The site to be bound on guinea pig eosinophil granule major basic protein 1 poses a mixed chemical problem. It is mostly loop, and its aromatic rings lie among arginines, so a binder has to cover greasy surface in positively charged surroundings. The binder here is a nanobody. All structures and binding outcomes below come from computation, and none has been measured.

Target: TRGYVMVGSARTFNEAQWVCQRCYRGNLASIHSFAFNYQVQCTSAGLNVAQVWIGGQLRGKGRCRRFVWVDRTVWNFAYWARGQPWGGRQRGRCVTLCARGGHWRRSHCGKRRPFVCTY

Starting nanobody: QVQLQESGGGLVQAGGSLRLSCAASEHLSSNYIMGWFRQAPGKEREFVAAITWDGYNTYYADSVKGRFTISRDNAKRTQYLQMSSLKPEDTAVYYCAAGSISGLVAERDSYKYWGQGTQVTVSS

A model of the two together, with the target as the first chain:
């Protein structure tokens, strides 16, 4: 079973991934089940924040764009909020988890947010 | 090895309704999104609608919003496209498809499995 840590300091997506890699020898979290999604949601509620980074990104160009986890595990689960992830570029290409409900949203990668690492 | 079989196509007058069905040869897991595409003669296959495994999210092309409804019956391994207020421009071969949840829902390259298609013809 992989461990995880919720990091309360707000970082951009790329800064958060760097912290996960360097300080925890891990990655921004990939989520592969409702059970783990719920654990992350519950932990995030303790921070009194709206959204936290998880390790999902929309990568590629044009019609070949796909969601990937930065830890390179398979994308085999999703818990999108209603209407997500459909939308144009203005929604961003990085993925958050909402503290309320645990559903996922696309967000601009430059926003600063708390985040979840797995190791 | 997943096989998809469409049914329910046919000829209908403008303003009419049809319900398309798509049966899967085996139960598809939550790793899949189910969709409908259509292709008119001389045009590229275009997105119509999609639905997540649990039915929580549905997606529609702008050209069909408010007129078409996608739904699932997991017990029967079947998805449905209820088409109402049909127009001559809806005439096409309609394809059922299943694709990875990692892909974009409206992109045909995100879909791995395809049915053989069913013809829908809307007369004026």
């Amino acid at each position: 079973t992989r461990g995880y840590v919720m990091v309360g300091s707000a970082r951009t997506f790329n800064e958060a991934q760097w912290v996960c890699q360097r300080c925890y020898r891990g990655n921004l979290a990939s989520i592969h089940s409702f059970a783990f999604n719920y654990q992350v949601q519950c932990t995030s509620a303790g921070l009194n924040v709206a959204q936290v980074w998880i390790g999902g990104q929309l990568r590629g160009k044009g019609r070949c764009r796909r969601f990937v986890w930065v830890d390179r595990t398979v994308w085999n689960f999703a818990y999108w909020a209603r209407g997500q992830p459909w939308g144009g570029r203005q929604r961003g290409r990085c993925v958050t988890l909402c503290a309320r409900g645990g559903h996922w949203r696309r967000s601009h990668c430059g926003k600063r947010r708390p985040f979840v690492c797995t190791y | 090895q997943v096989q998809l079989q469409e049914s329910g196509g046919g000829l209908v007058q403008a303003g009419g309704s049809l319900r398309l069905s798509c049966a899967a040869s085996e139960h598809l897991s939550s790793n899949y999104i189910m969709g409908w595409f259509r292709q008119a003669p001389g045009k590229e296959r275009e997105f119509v609608a999609a639905i997540t495994w649990d039915g929580y999210n549905t997606y529609y092309a702008d050209s069909v919003k408010g007129r078409f409804t996608i739904s699932r019956d997991n017990a029967k391994r079947t998805q449905y496209l209820q088409m109402s207020s049909l127009k001559p421009e809806d005439t096409a071969v309609y394809y059922c498809a299943a694709g990875s949840i990692s892909g974009l829902v409206a992109e045909r390259d995100s879909y791995k499995y395809w049915g053989q298609g069913t013809q829908v013809t809307v007369s004026s």

Residues are numbered sequentially along each chain, without an antibody numbering scheme. At the start, the nanobody's CDR2 meets the target around Trp80 to Trp86, while CDR3 lies against target Phe67 and Trp75 to Phe77. Every edit is to the nanobody and is judged against the working design, the best so far.

## Design 1

With Tyr56→His in CDR2, predicted binding weakens. Tyrosine packs against target Arg82 and His103, whereas the smaller histidine touches Tyr79 instead. Binder Ile101 also picks up target Ala78, but the new contacts apparently do not repay the lost ones. The starting nanobody remains the working design.

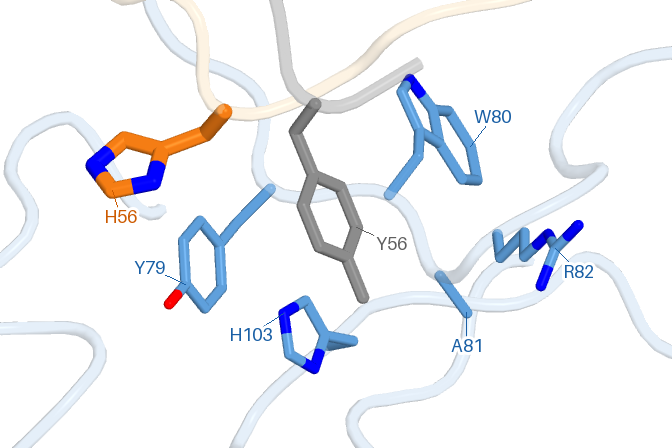
Tyr56→His near target Tyr79, Arg82 and His103, with the old side chain gray, the new one orange and target residues blue. In every panel, a dashed line is a polar contact in that particular model; the text follows the consensus of the predictions, so the two can differ.

## Design 2

If Ile101→Leu, Ala106→Leu and Glu107→Asp go ahead in CDR3, the working design is expected to remain by far the better binder. No reliable pose emerges. Ile101 rests on target Trp75, Asn76 and Phe77, while Ala106 has no stable contact and Glu107 only grazes target Arg63. Leucine's different branching may fit poorly at 101, but the edits cannot be separated.

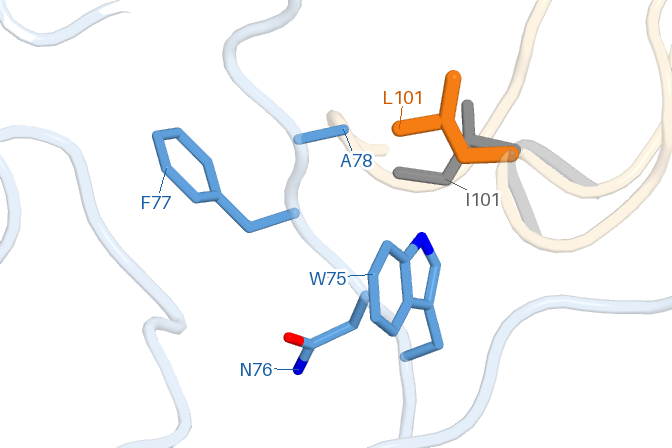
Ile101→Leu beside target Trp75, Asn76, Phe77 and Ala78.

## Design 3

Checked in silico, Tyr56→His and Tyr59→Phe in CDR2, with Ser110→Tyr in CDR3, look like an upgrade. The pose shifts. His56 trades target Arg82 and His103 for Phe34 and Tyr79. Phe59, lacking a hydroxyl, gives up the hydrogen bond to the target's Gln84 backbone and packs on Trp80 as well as Trp86. Where serine made no lasting contact, Tyr110 lies against target Arg65 and Arg66 and hydrogen-bonds to the Arg65 backbone.

Elsewhere, binder Asn57 gains packing and a backbone hydrogen bond with target Tyr79, and Ile101 reaches target Ala78. Binder Asn31 and Leu104 lose target Asn76 and Arg65 respectively, and binder Arg108 no longer sits near the like charge of target Arg63. Since His56 alone was unfavorable, the gain seems to need one or both of its companions. All three edits carry forward.

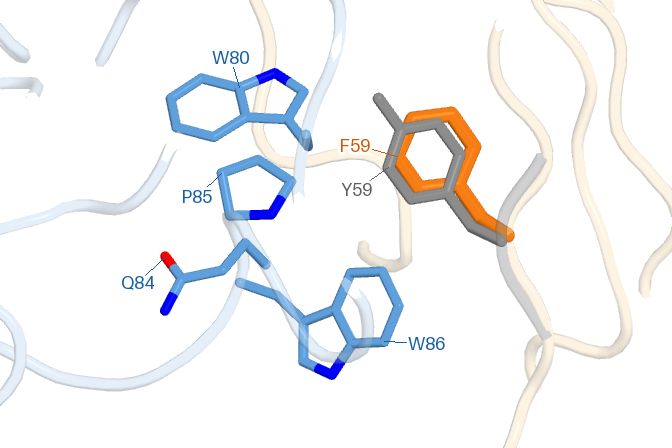
Tyr59→Phe near target Trp80, Gln84 and Trp86, with the old binder laid onto the new pose.

## Design 4

The variant Ser102→Gly, in CDR3, is predicted to be strongly destabilizing for binding. Serine packs on target Trp75 and forms a backbone-to-backbone hydrogen bond with Phe67. Glycine could make that bond too, yet no dependable pose is found, perhaps because it loosens the loop and removes the side-chain packing.

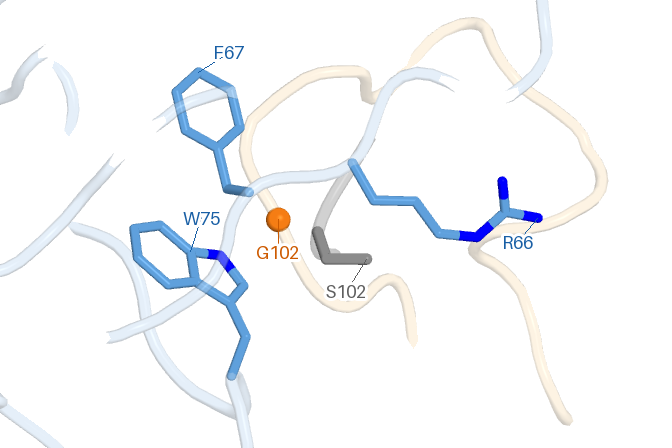
Ser102→Gly beside target Arg66, Phe67 and Trp75.

## Design 5

Introduced into the working design, Ser30→Tyr in CDR1 and Ser100→Asn and Ala106→Phe in CDR3 produce a large predicted loss in binding. The complex becomes uncertain. Ser30 only brushes target Asn76 and Ser100 has no regular partner, but Ala106 now packs on target Trp86. A phenyl ring there might crowd the tryptophan, though this edit is not tested alone.

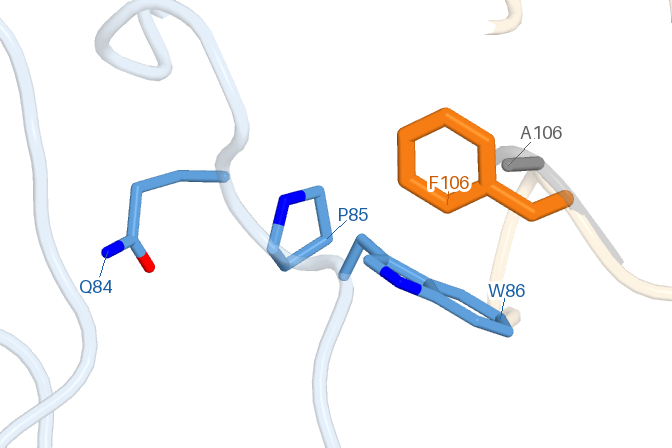
Ala106→Phe near target Gln84, Pro85 and Trp86.

## Design 6

Ser102→Arg falls far short of the working design in modelled binding. Arginine still touches target Trp75, but the backbone hydrogen bond with Phe67 is gone. A long cation near target Arg66 may push the two backbones apart.

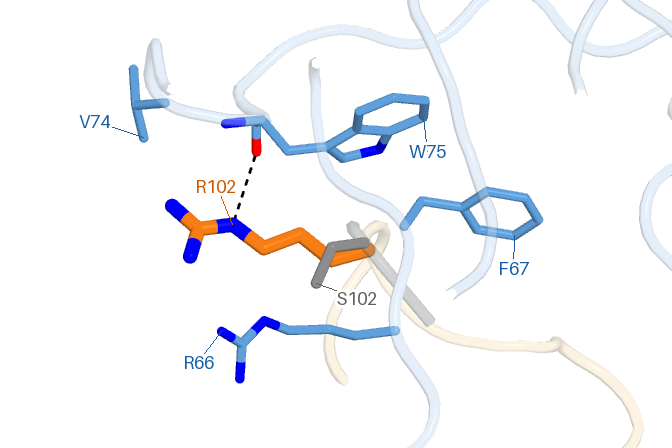
Ser102→Arg among target Arg66, Phe67, Val74 and Trp75.

## Design 7

With Val105→Ala in CDR3, predicted binding weakens sharply. Valine covers target Pro85 and Trp86, and the alanine variant cannot be placed with confidence. Its two missing methyl groups probably supply important nonpolar packing.

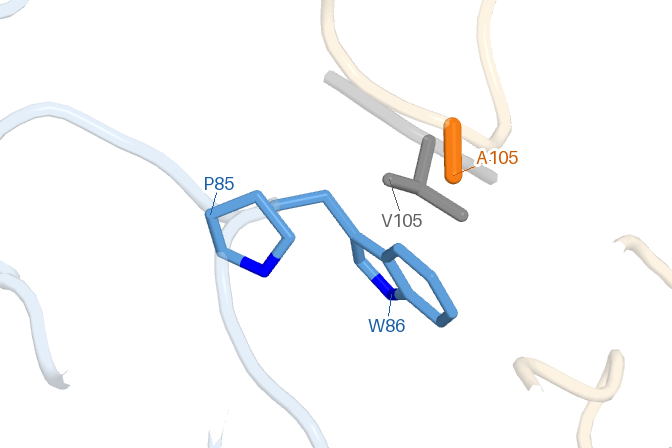
Val105→Ala against target Pro85 and Trp86.

## Design 8

If Phe59→Gly goes ahead, the working design is predicted to bind much better than the variant. The phenyl ring contacts both Trp80 and Trp86 of the target, and without it no convincing pose forms. Glycine presumably leaves those rings uncovered and makes CDR2 more flexible.

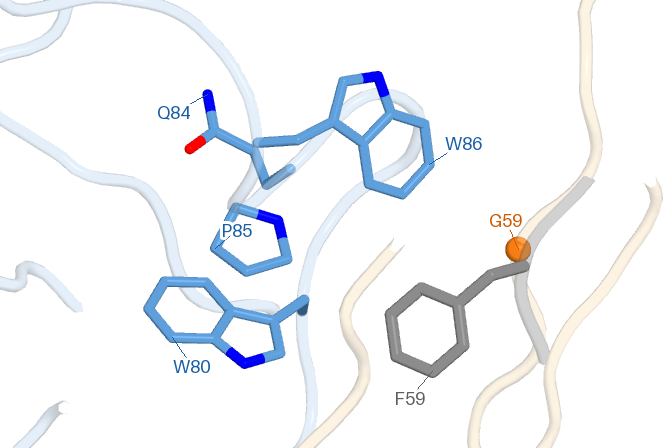
Phe59→Gly near target Trp80 and Trp86, with the variant laid onto the earlier pose.

## Design 9

In silico, Asn57→Tyr in CDR2 looks like a major downgrade. Asparagine packs on target Ala78 and Tyr79 and hydrogen-bonds to the backbone of Tyr79 and Trp80. The tyrosine variant has no trustworthy pose, likely because a bulky ring cannot reproduce the short amide's bonds.

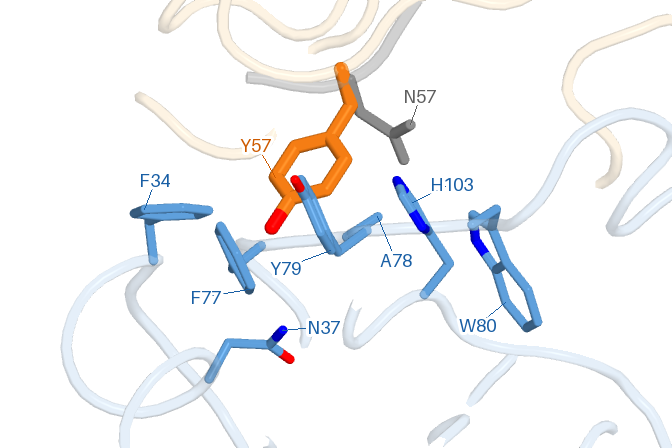
Asn57→Tyr near target Ala78, Tyr79 and Trp80, with the variant laid onto the earlier pose.

## Design 10

The combination of Asn57→Ser, Phe59→Tyr and Ile101→Ala is computed to destabilize binding severely. Its placement is unresolved. Serine may be too short for Asn57's bonds to the target backbone, and alanine offers little to cover target Trp75 through Ala78. Tyrosine at 59 was compatible with the starting pose, but its share here is unknown.

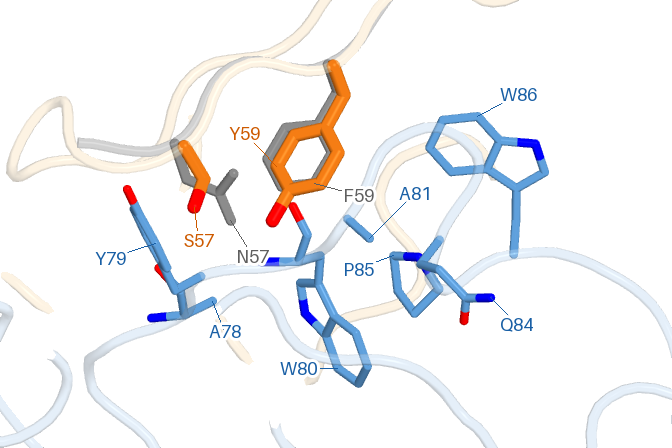
Phe59→Tyr and Asn57→Ser near target Tyr79, Trp80 and Trp86, with the variant laid onto the earlier pose.

## Design 11

Introduced into the working design, Tyr110→Asp produces a predicted gain in binding. Tyrosine's packing on target Arg65 and Arg66 and its hydrogen bond to the Arg65 backbone disappear, and aspartate only skims Arg63 and Arg65. Direct contacts therefore do not explain the gain. A plausible reason is that negative charge suits this arginine-rich loop even without close pairing. Asp110 carries forward.

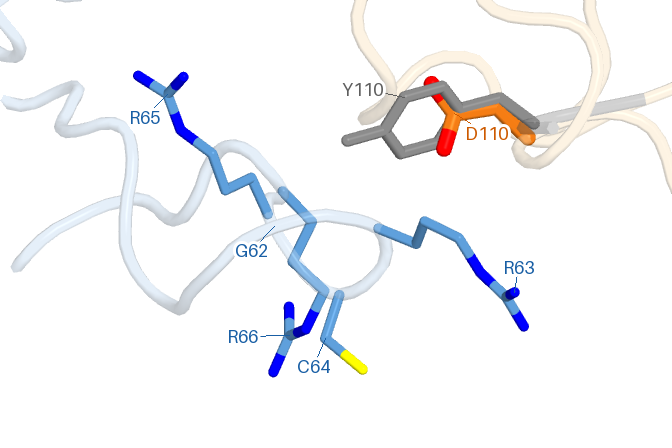
Tyr110→Asp beside target Arg63, Arg65 and Arg66.

## Design 12

Together, Ser30→Met, Asn57→Asp and Ile101→Leu trail the working design badly in predicted binding. No pose is well supported. Ser30 hardly touches the target, but the other two positions are closely engaged. Aspartate lacks the hydrogen-bond donor that Asn57 can offer the target backbone at Tyr79 and Trp80, and leucine reshapes the contact with Trp75 through Ala78. Either could be costly.

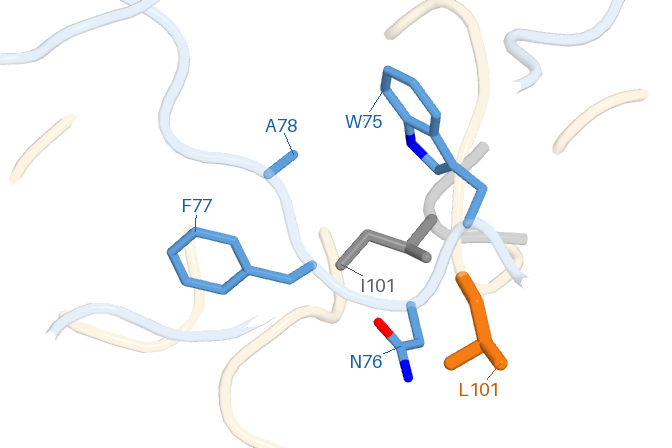
Ile101→Leu against target Trp75, Asn76, Phe77 and Ala78.

## Design 13

With Ile101→Asn, Ser102→Arg and Leu104→Pro in CDR3, modelled binding drops steeply. The nanobody has no clear position on the target. Arg102 was already damaging alone. In addition, asparagine makes the hydrophobic contact at 101 polar, and proline constrains the loop while removing leucine's reach to target Leu58, Phe67, Pro85 and Trp86.

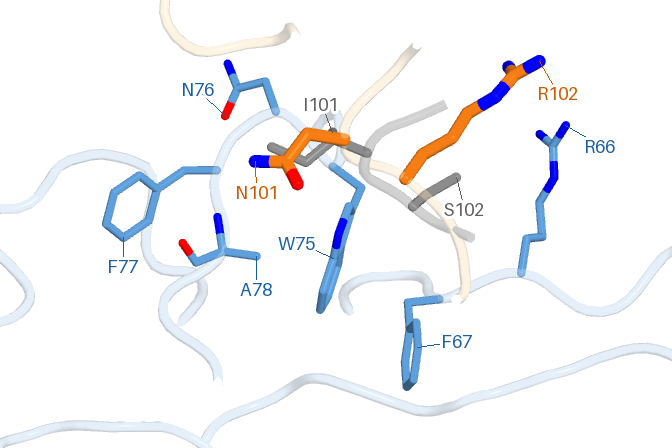
Ser102→Arg and Ile101→Asn near target Phe67, Trp75 and Phe77.

## Design 14

If Ser30→Tyr, Ser102→Met and Asp109→Tyr go ahead, the working design is expected to stay the better binder. Tyr30 packs on target Asn76, which serine only grazed. Met102 keeps the Phe67 backbone bond and Trp75 contact and adds target Arg66, while the backbone of binder Ile101 gains a hydrogen bond to Trp75. In CDR3, Tyr109 still touches target Arg63 but cannot form aspartate's salt bridge with it. That loss may outweigh the added contacts, although no edit is isolated.

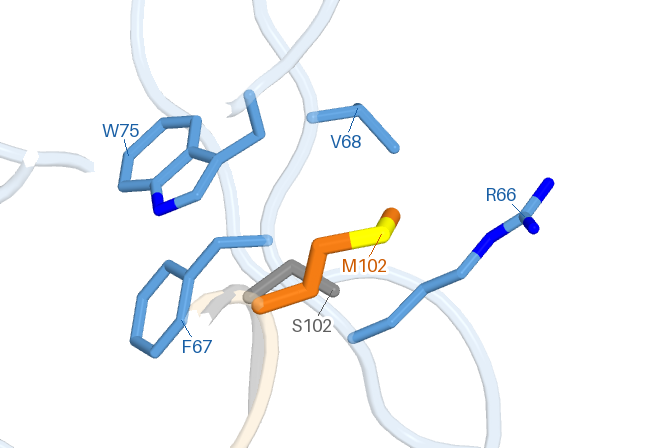
Ser102→Met beside target Arg66, Phe67 and Trp75.

## Design 15

Checked computationally, Asn57→Ile, Phe59→Trp and Leu104→Met look like a severe downgrade. Ile57 still packs on target Tyr79 but loses the hydrogen bonds to the target backbone. Trp59 keeps both target tryptophans and adds a bond to the Gln84 backbone. Met104 retains target Leu58, Phe67 and Trp86 but not Pro85, and binder His56 leaves target Tyr79. The missing Asn57 bonds are a plausible cause, consistent with the other replacements there.

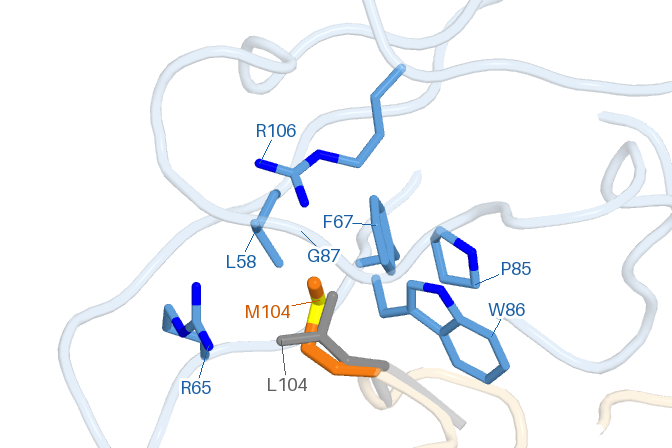
Leu104→Met among target Leu58, Phe67, Pro85 and Trp86.

## Design 16

The CDR3 set Gly103→Ala, Leu104→Phe and Val105→Arg is predicted to be highly destabilizing for binding. No credible pose results. Gly103 lightly touches target Phe67 and Pro85, while Leu104 and Val105 cover the nonpolar patch around Pro85 and Trp86. Three larger side chains, one of them charged, may not fit there.

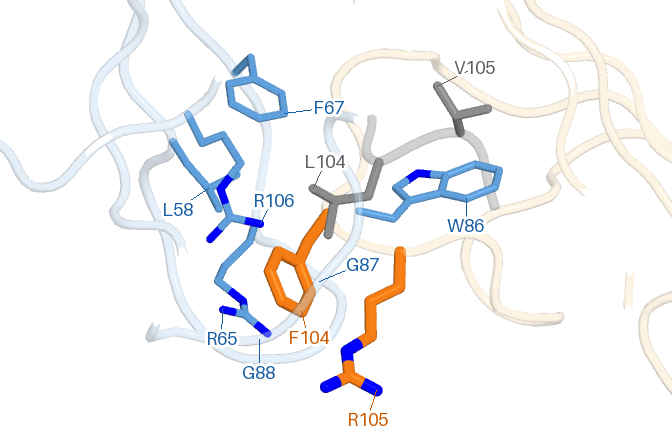
Leu104→Phe and Val105→Arg near target Leu58, Phe67 and Trp86.

## Design 17

Introduced alone, Gly103→Asp produces a large predicted loss in binding. Glycine makes only glancing contact with target Phe67 and Pro85, yet the aspartate variant yields no settled pose. There may be no room for a side chain, or the loop may need glycine's backbone freedom. Negative charge evidently does not help everywhere on this basic target.

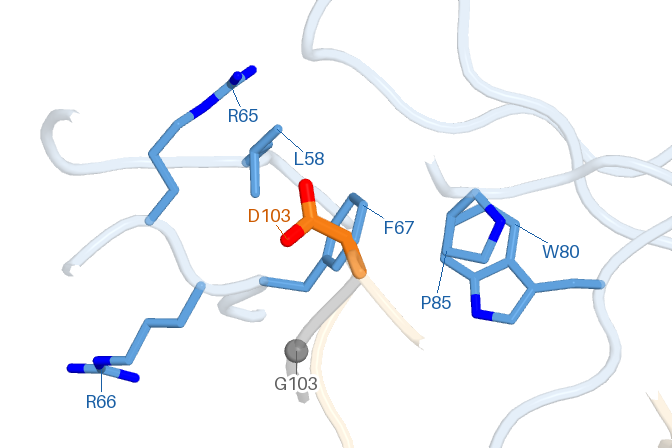
Gly103→Asp near target Phe67 and Pro85, with the variant laid onto the earlier pose.

## What the target wants

The best overall is design 11, which differs from the start by Tyr56→His, Tyr59→Phe and Ser110→Asp. It has a confidently modelled interface and is predicted to bind far better than the starting nanobody.

Final nanobody: QVQLQESGGGLVQAGGSLRLSCAASEHLSSNYIMGWFRQAPGKEREFVAAITWDGHNTFYADSVKGRFTISRDNAKRTQYLQMSSLKPEDTAVYYCAAGSISGLVAERDDYKYWGQGTQVTVSS

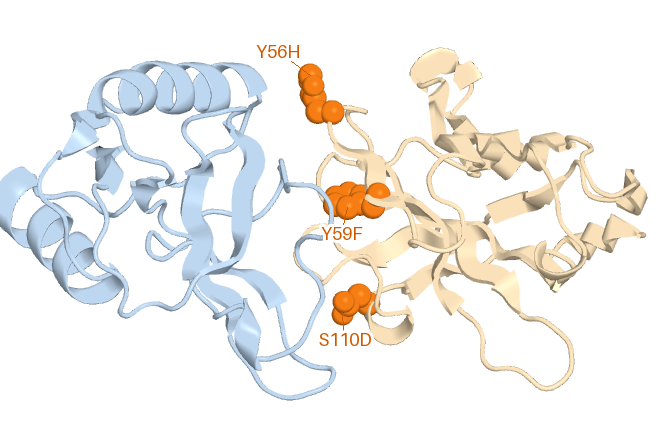
The final complex, with the target pale blue, the binder pale orange and the side chains that differ from the start as orange spheres.

The predictions favor a close-fitting nonpolar core. Binder Phe59 covers target Trp80 and Trp86, and Val105 covers Pro85 and Trp86, with binder Phe47 and Ala106 also against Trp86. Binder Ile101 lies on target Trp75 through Ala78, and Leu104 spans target Leu58, Phe67, Pro85 and Trp86, although these two were only changed alongside other edits.

Around that core, the predictions favor a short amide at binder position 57 to bond with the target backbone, serine at 102 against target Phe67 and Trp75, and glycine at 103. His56, on target Phe34 and Tyr79, is supported only in combination. Acidic residues suit the edge facing target Arg63 and Arg65, where binder Asp109 forms a salt bridge and Asp110 sits nearby.

They disfavor trimming the side chains at 59 or 105, a bulky ring at 57, glycine or arginine at 102 and aspartate at 103. Extra contacts alone do not ensure better predicted binding.